# Design review: a minibinder against Roseivivax heme oxygenase

The target is heme oxygenase from Roseivivax.

Target sequence: MIHQRIATPAGGASRARLREATQDAHRSVEECFAPFMAAPAPHLDRFMAAQLTALVALRAHGGPGVVSEDAALLDALIDDLSADLAGRVLPGLPQGRPLLPEAVSYLTLGSRLGTEVIKRRLTEARLAVPRAFAARPPSLAWQAFRTRIDGLEGDEVALSALIEDARRGFELFRAAAGLHGFGTAEMAT

Starting binder: MKLTEEEIAELVEKIAKEFSSMFVPEGFDILQDLASNPENKKILKRLVSKVNKSNREIFDGFLESME

Computed backbone of the complex, before any changes:
Amino acid sequence: MIHQRIATPAGGASRARLREATQDAHRSVEECFAPFMAAPAPHLDRFMAAQLTALVALRAHGGPGVVSEDAALLDALIDDLSADLAGRVLPGLPQGRPLLPEAVSYLTLGSRLGTEVIKRRLTEARLAVPRAFAARPPSLAWQAFRTRIDGLEGDEVALSALIEDARRGFELFRAAAGLHGFGTAEMAT
Amino acid sequence: MKLTEEEIAELVEKIAKEFSSMFVPEGFDILQDLASNPENKKILKRLVSKVNKSNREIFDGFLESME
């Protein structure tokens, strides 16, 4: 309510709908990684491996239409995680149909914004901060993304398709979490 | 649009609740909107200076990235 009153002239309705419609998918991912957030030290290596697996899959589902700055941020995050893991070879996720470019941007930029929170958790646990989590928040890229999503106002087909693919983007993270032993123990039997 | 101090304090609390999460686009989105209005930003910075150290560090990192 209050936030909508200060949103841009486009009203921020498309951004709010994207966030609200993907909230359950986002929560499912957070639940998988709750052990890391609660106790970073014993889970950090596995957490980085899961993040790298998810981001590689996200990049593989992206096409040439991804905004060049957002693609560069994604490539840099992948490179940093790969270096943090000393180039470890990890299992991959199955390739599905391509994701819309702005869904790739949303997951990329949201992940980059989250590194500030992860960095704080690591420093509170007195851990060295890996390269991947030391980067500054991409505020200009996020601002540009906001403008592009506001441009979808009134385009129900485009916004609905973006929401569907953003949910698929979160599912890549949930699947990666499961692959690396985060999530429900039922799969471990 | 200018907000009251009470309204901005409510948003600061809402943003801080996301600091248990690794994906915080809503909190950052609210923060960019607050920071875009100079009067709201002034109140925001004062309120952020009073939050606990852990949350203040995250707020400061976000706000610095906007400068």
């Amino acid at each position: 309510m209050i936030h909508q009153r200060i949103a841009t002239p486009a009203g921020g309705a498309s951004r709010a709908r994207l966030r609200e419609a993907t909230q359950d998918a986002h929560r499912s991912v957070e639940e998988c990684f709750a052990p890391f957030m609660a106790a970073p030290a014993p889970h950090l290596d596995r957490f980085m491996a899961a993040q790298l697996t998810a981001l590689v899959a996200l990049r593989a589902h992206g096409g040439p239409g991804v905004v060049s700055e957002d693609a560069a941020l994604l490539d840099a995050l992948i490179d940093d995680l790969s270096a943090d893991l000393a180039g470890r070879v990890l299992p991959g996720l199955p390739q599905g149909r391509p994701l819309l470019p702005e869904a790739v941007s949303y997951l990329t930029l949201g992940s980059r914004l989250g590194t500030e929170v992860i960095k704080r958790r690591l420093t509170e646990a007195r851990l060295a901060v890996p390269r991947a989590f030391a980067a500054r928040p991409p505020s200009l890229a996020w601002q540009a993304f906001r403008t592009r999503i506001d441009g979808l106002e009134g385009d129900e087909v485009a916004l609905s398709a973006l929401i569907e693919d953003a949910r698929r983007g979160f599912e890549l993270f949930r699947a990666a979490a499961g692959l690396h032993g985060f999530g429900t123990a039922e799969m471990a039997t | 649009m200018k907000l009251t101090e009470e309204e901005i304090a409510e948003l600061v609390e809402k943003i801080a609740k996301e600091f248990s999460s690794m994906f915080v686009p809503e909190g950052f989105d609210i923060l960019q909107d607050l920071a875009s209005n100079p009067e709201n930003k002034k109140i925001l910075k004062r309120l952020v200076s009073k939050v606990n150290k852990s949350n203040r560090e995250i707020f400061d990192g976000f706000l610095e990235s906007m400068e």

All structures and outcomes here come from computed predictions, and no affinity has been measured.

Round 1. E7Y/I30N edits the binder's first two helices. E7 packs against target I2 and forms a salt bridge with R5, while I30 rests on target H3. Honestly, the E7Y/I30N mutant looks like a big step backward in predicted binding, and the starting design remains the incumbent. The variant cannot be placed reliably on the target. Losing a charge pair could matter, as could making a hydrophobic helix position polar, but the two effects cannot be separated.

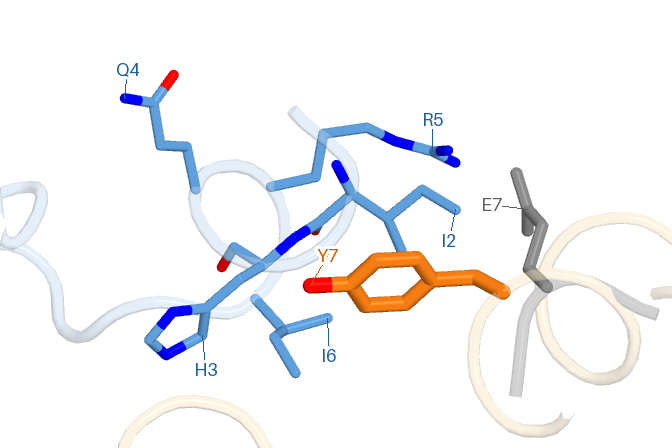
E7Y, overlaid on the earlier design's pose near target I2, H3, R5 and I6, with the old side chain gray, the new one orange and target residues blue. Only one of the repeated predictions is pictured each time, with dashes for its possible hydrogen bonds; the text counts only contacts that most of the models share.

Round 2. L3H/S54G changes a loop leucine that packs on target I2 and I6, and a helix 4 serine that hydrogen-bonds to target R120 and E124. I'd call L3H/S54G neutral for predicted binding, so the incumbent stays. The new histidine finds no steady partner, and binder M1 and E7 lose contacts too, while G54 reaches R120 through its backbone. Neither original side chain seems essential.

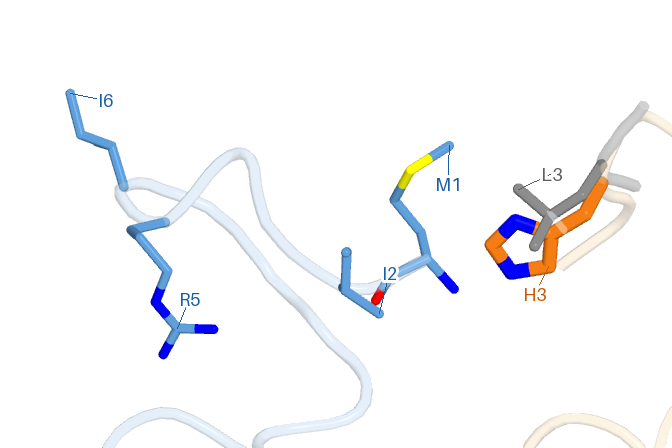
L3H beside target M1, I2, R5 and I6.

Round 3. E26Q/D29Q removes two negative charges from helix 2. Binder E26 lies against target R19. D29 forms salt bridges with target R15 and R146, hydrogen-bonds to W142 and packs on H3. The E26Q/D29Q variant shows sharply reduced binding in the model and is dropped. No dependable pose emerges. Glutamine can hydrogen-bond but cannot offset an arginine's charge, so this basic patch probably needs at least one of these acids.

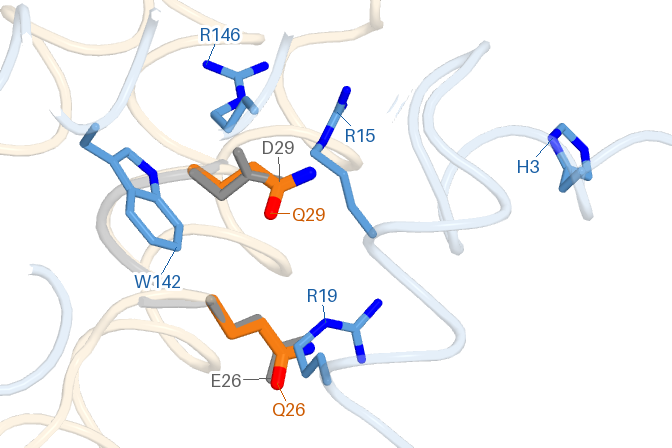
E26Q/D29Q with target H3, R15, R19, W142 and R146.

Round 4. S54T/E57F edits helix 4, where S54 hydrogen-bonds to target R120 and E124, and E57 only grazes target E116 and R120. Honestly, the S54T/E57F mutant looks like an improvement in predicted binding, and it becomes the incumbent. T54 keeps the bond to E124 and packs on R120, while F57 lies against target K119, R120 and T123. The ring plausibly covers the hydrocarbon stems of those side chains, and removing an acid near E116 may also help. The credit belongs to the pair.

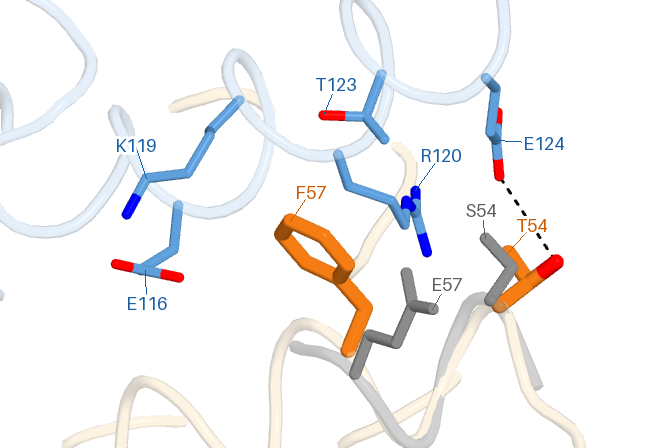
S54T/E57F with target E116, K119, R120, T123 and E124.

Round 5. L11K/F57K puts lysine at two hydrophobic positions: L11 in helix 1, which touches target I2 and H3, and F57, which covers target K119, R120 and T123. I'd call L11K/F57K a loser for predicted binding, and the incumbent holds. K11 has no lasting contact, K57 merely brushes target E116, and binder L3 and E7 come away from I2. A positive charge likely fits poorly beside K119 and R120, although L11K could account for the loss as well.

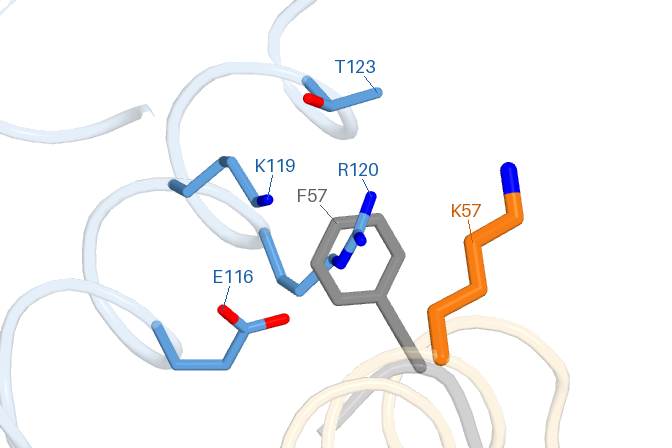
F57K near target E116, K119, R120 and T123.

Round 6. D33E/L34F enlarges two neighbors on helix 2. D33 forms salt bridges with target R15 and R146, hydrogen-bonds to H3 and packs on I6, which binder L34 also touches. The D33E/L34F variant shows greatly reduced predicted binding and is set aside. Its placement is too uncertain to read contacts from. Since the charge is preserved, added bulk is a reasonable suspect, though this round cannot say at which position.

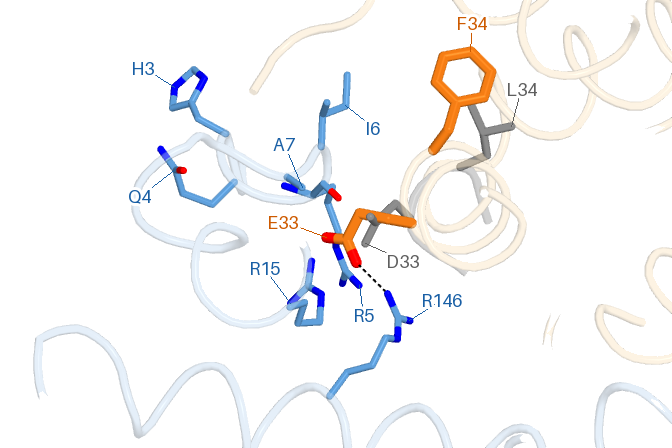
D33E/L34F with target H3, I6, R15 and R146.

Round 7. F19A/F28Y alters two phenylalanines. Loop residue F19 meets the target only through a backbone hydrogen bond to R120, while F28 in helix 2 packs among target L113, P137, S139 and W142. Honestly, the F19A/F28Y mutant looks like a major step backward in the prediction, leaving the incumbent in place. The model finds no trustworthy arrangement. Tyrosine's hydroxyl may be unwelcome in that largely nonpolar site, or the F19 ring may be needed to support the binder's own structure.

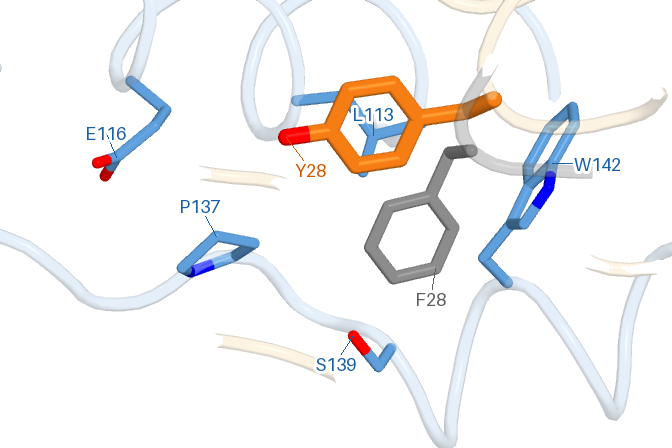
F28Y among target L113, E116, P137, S139 and W142.

Round 8. F19H/E64M again changes F19, with its backbone bond to target R120, along with E64 in helix 4, which hardly reaches target R136. I'd call F19H/E64M a heavy loser for predicted binding, and it is discarded. Again there is no reliable pose. The target contacts explain little, since histidine can offer the same backbone bond. Both failed F19 variants fit a structural role for the phenyl ring, but each carries a second edit.

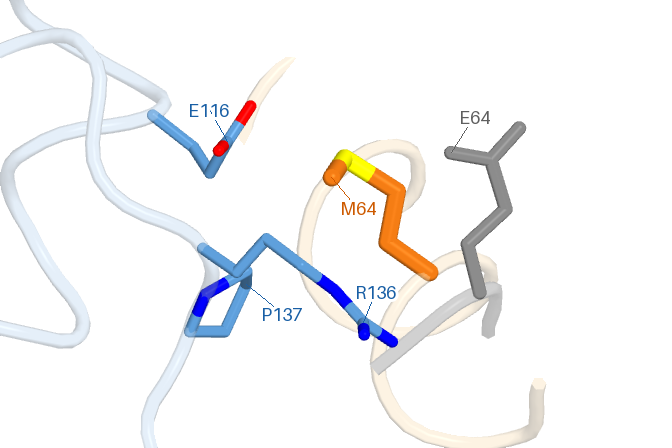
E64M near target E116, R136 and P137.

Round 9. V24P/P25I shifts a proline one place back at the entrance to helix 2. V24 touches target L113, and P25 packs on target Y106 and W142. The V24P/P25I variant shows improved binding in the model and takes over as the incumbent. P24 now spans target L113, G114 and V117, and I25 adds G110 to its predecessor's partners. Binder F23 gains packing on S111 and makes backbone bonds to target H26 and E30, though F19 loses its bond to R120. Glycines leave the target helix's surface open, and the new pair probably fits it more closely.

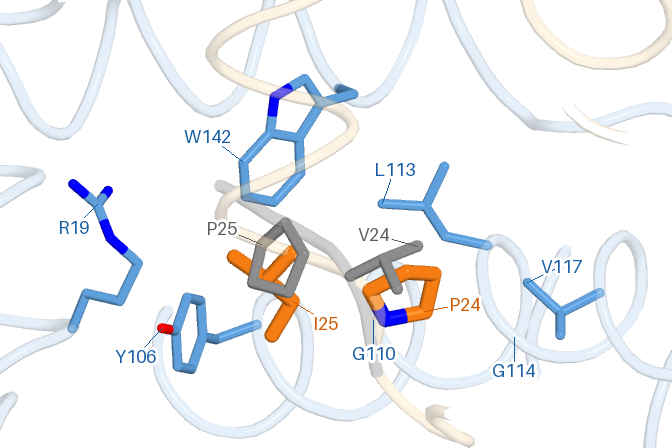
V24P/P25I with target Y106, G110, L113, G114, V117 and W142.

Round 10. L3Y/D33E changes L3, which packs on target I2 and I6, and D33, which engages target H3, I6, R15 and R146. Honestly, the L3Y/D33E mutant looks like a wash for predicted binding, so neither edit is kept. Y3 only skims target A7 and P9, and E33 retains just the salt bridge to R146. Because glutamate is tolerated here, L34F becomes the likelier cause of the round 6 result, although the surrounding design has since changed.

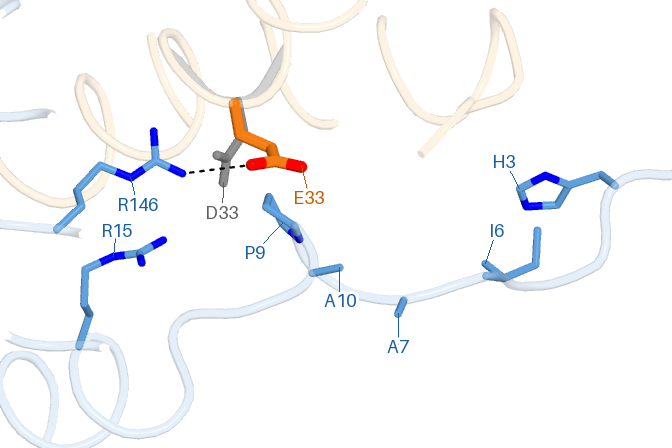
D33E with target H3, I6, R15 and R146.

Round 11. D33N/E64Y neutralizes D33, the partner of target R15 and R146, and replaces E64, which in this incumbent forms a salt bridge with target R120. I'd call D33N/E64Y neutral for predicted binding, and the incumbent is unchanged. N33 hydrogen-bonds to R146 and the backbone of target P9, while Y64 packs on R136 and bonds to its backbone. These contacts may offset the lost charge pairs. Binder L3 and E7 also leave I2 at no evident net cost.

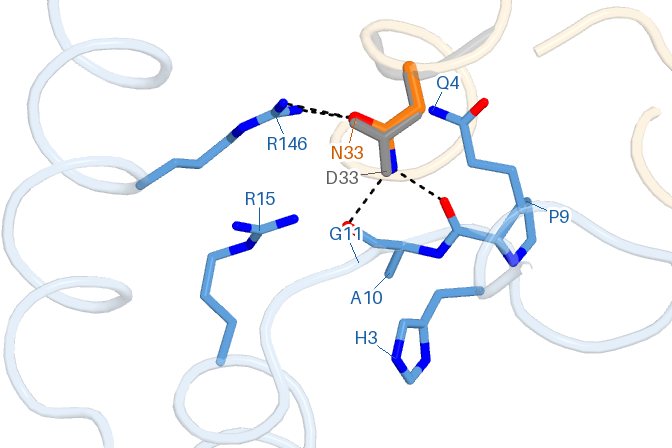
D33N near target H3, P9, R15 and R146.

Round 12. I25S/Q32Y edits helix 2. I25 packs on target Y106, G110 and W142, while Q32 lies along Q143 and hydrogen-bonds to R146 and the S139 backbone. The I25S/Q32Y variant shows reduced predicted binding and is not carried forward. S25 touches only W142. Y32 packs more broadly but gives up the hydrogen bond to R146, and binder D29 loses its hydrogen bonds to W142 and R146. Both the smaller side chain at 25 and the disturbed polar network could contribute.

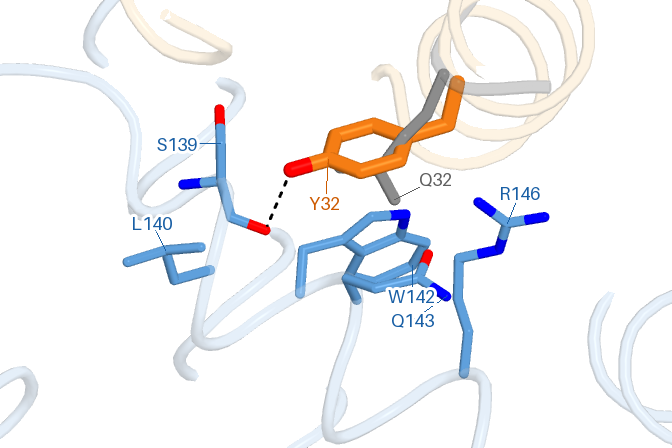
Q32Y with target S139, W142, Q143 and R146.

Round 13. F23I/L34M swaps two hydrophobic residues. The F23 loop side chain sits among target H26, L107, G110, S111, F170 and F173, and L34 touches target I6. Honestly, the F23I/L34M mutant looks like a step backward in modelled binding, and the incumbent stands. I23 keeps the backbone bonds to H26 and E30 but packs only on H26 and G110, while M34 makes no consistent contact. Isoleucine appears too short to reach the pocket's aromatic residues, though L34M may share the blame.

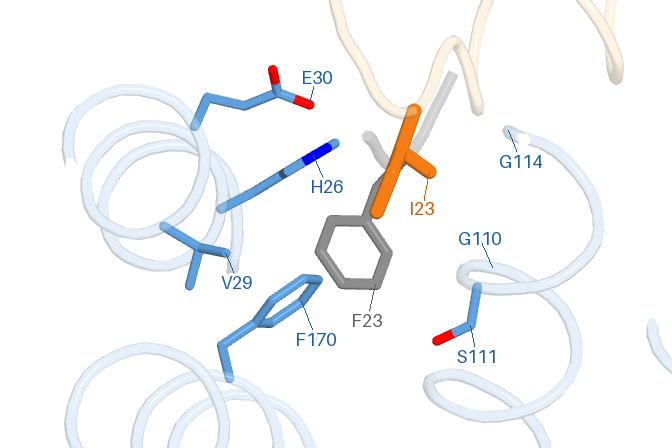
F23I with target H26, E30, G110, S111 and F170.

Round 14. D33L/L34D exchanges the acid that pairs with target R15 and R146 and the leucine that rests on target I6. I'd call D33L/L34D a severe loser for predicted binding, and it goes no further. The complex has no credible pose. The swap would put a nonpolar group by the arginines and a charge by isoleucine, a likely mismatch on both sides.

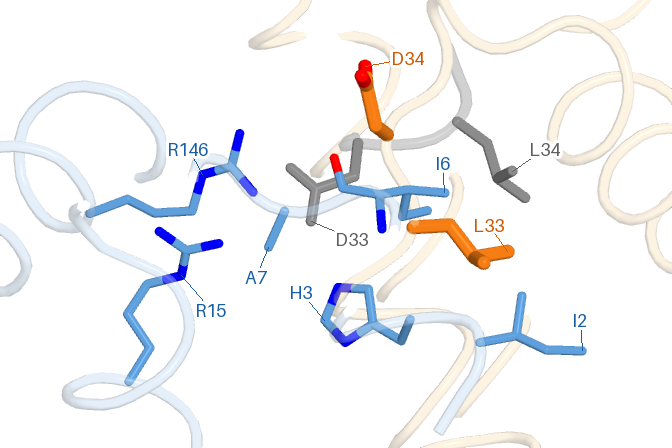
D33L/L34D, overlaid on the earlier design's pose near target H3, I6, R15 and R146.

Round 15. E10L/P24K changes helix 1 residue E10, which touches target I2, and P24, which covers target L113, G114 and V117. The E10L/P24K variant shows much weaker predicted binding, so the incumbent stays. L10 has no stable partner, and K24 leaves the nonpolar patch, just grazing target E30. Binder S21 loses its bond to E30, F23 its contact with L107, and E26 its salt bridge to R19. A flexible, charged residue at 24 probably unsettles the loop, though P24K is not tested alone.

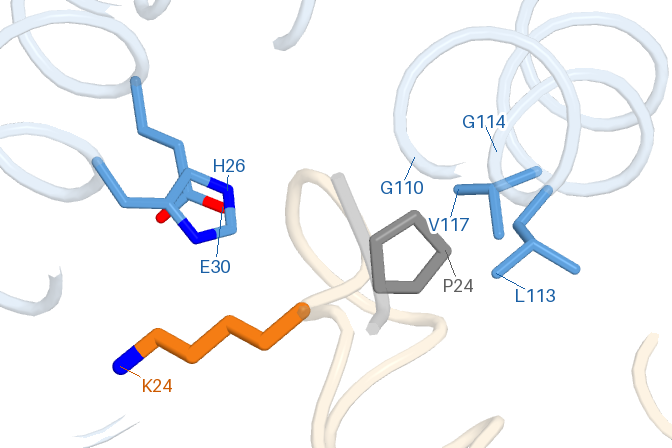
P24K with target H26, E30, L113, G114 and V117.

The best design overall is the round 9 incumbent, which carries V24P/P25I/S54T/E57F. It is predicted to bind far better than the start, with a confidently modelled interface.

Final binder: MKLTEEEIAELVEKIAKEFSSMFPIEGFDILQDLASNPENKKILKRLVSKVNKTNRFIFDGFLESME

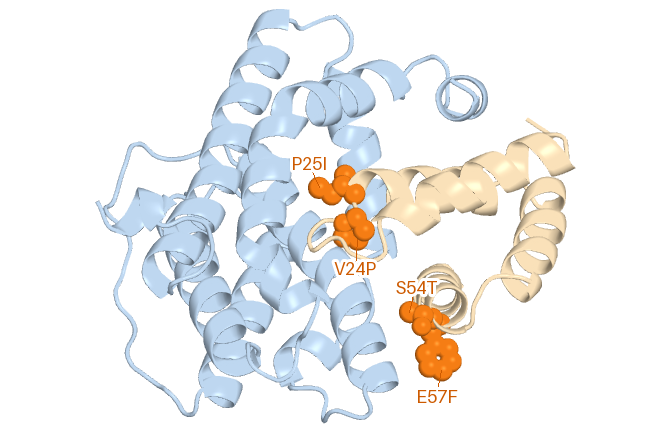
The final complex, with the target pale blue, the binder pale orange and side chains that differ from the start as orange spheres.

The predictions favor a hydrophobic core contact at binder positions 22 to 25 and 28. That means M22 against target F33, M37 and F47, a ring at 23 reaching F170 and F173, proline at 24 and isoleucine at 25 along the G110 helix, and phenylalanine at 28 by L113 and W142. Beside these, they favor acids at 26 and 29 facing target R19, R15 and R146, glutamine at 32, an acid or amide at 33, and leucine at 34. On helix 4, they favor T54 together with an aromatic residue at 57 over target R120. Binder positions 3 and 64 appear more forgiving.

The changes to avoid are lysine at 11, 24 or 57, shorter side chains at 23 or 25, neutralizing 26 and 29 together, and replacing F19 or L34. Every round pairs two edits, so these preferences for individual positions remain inferences.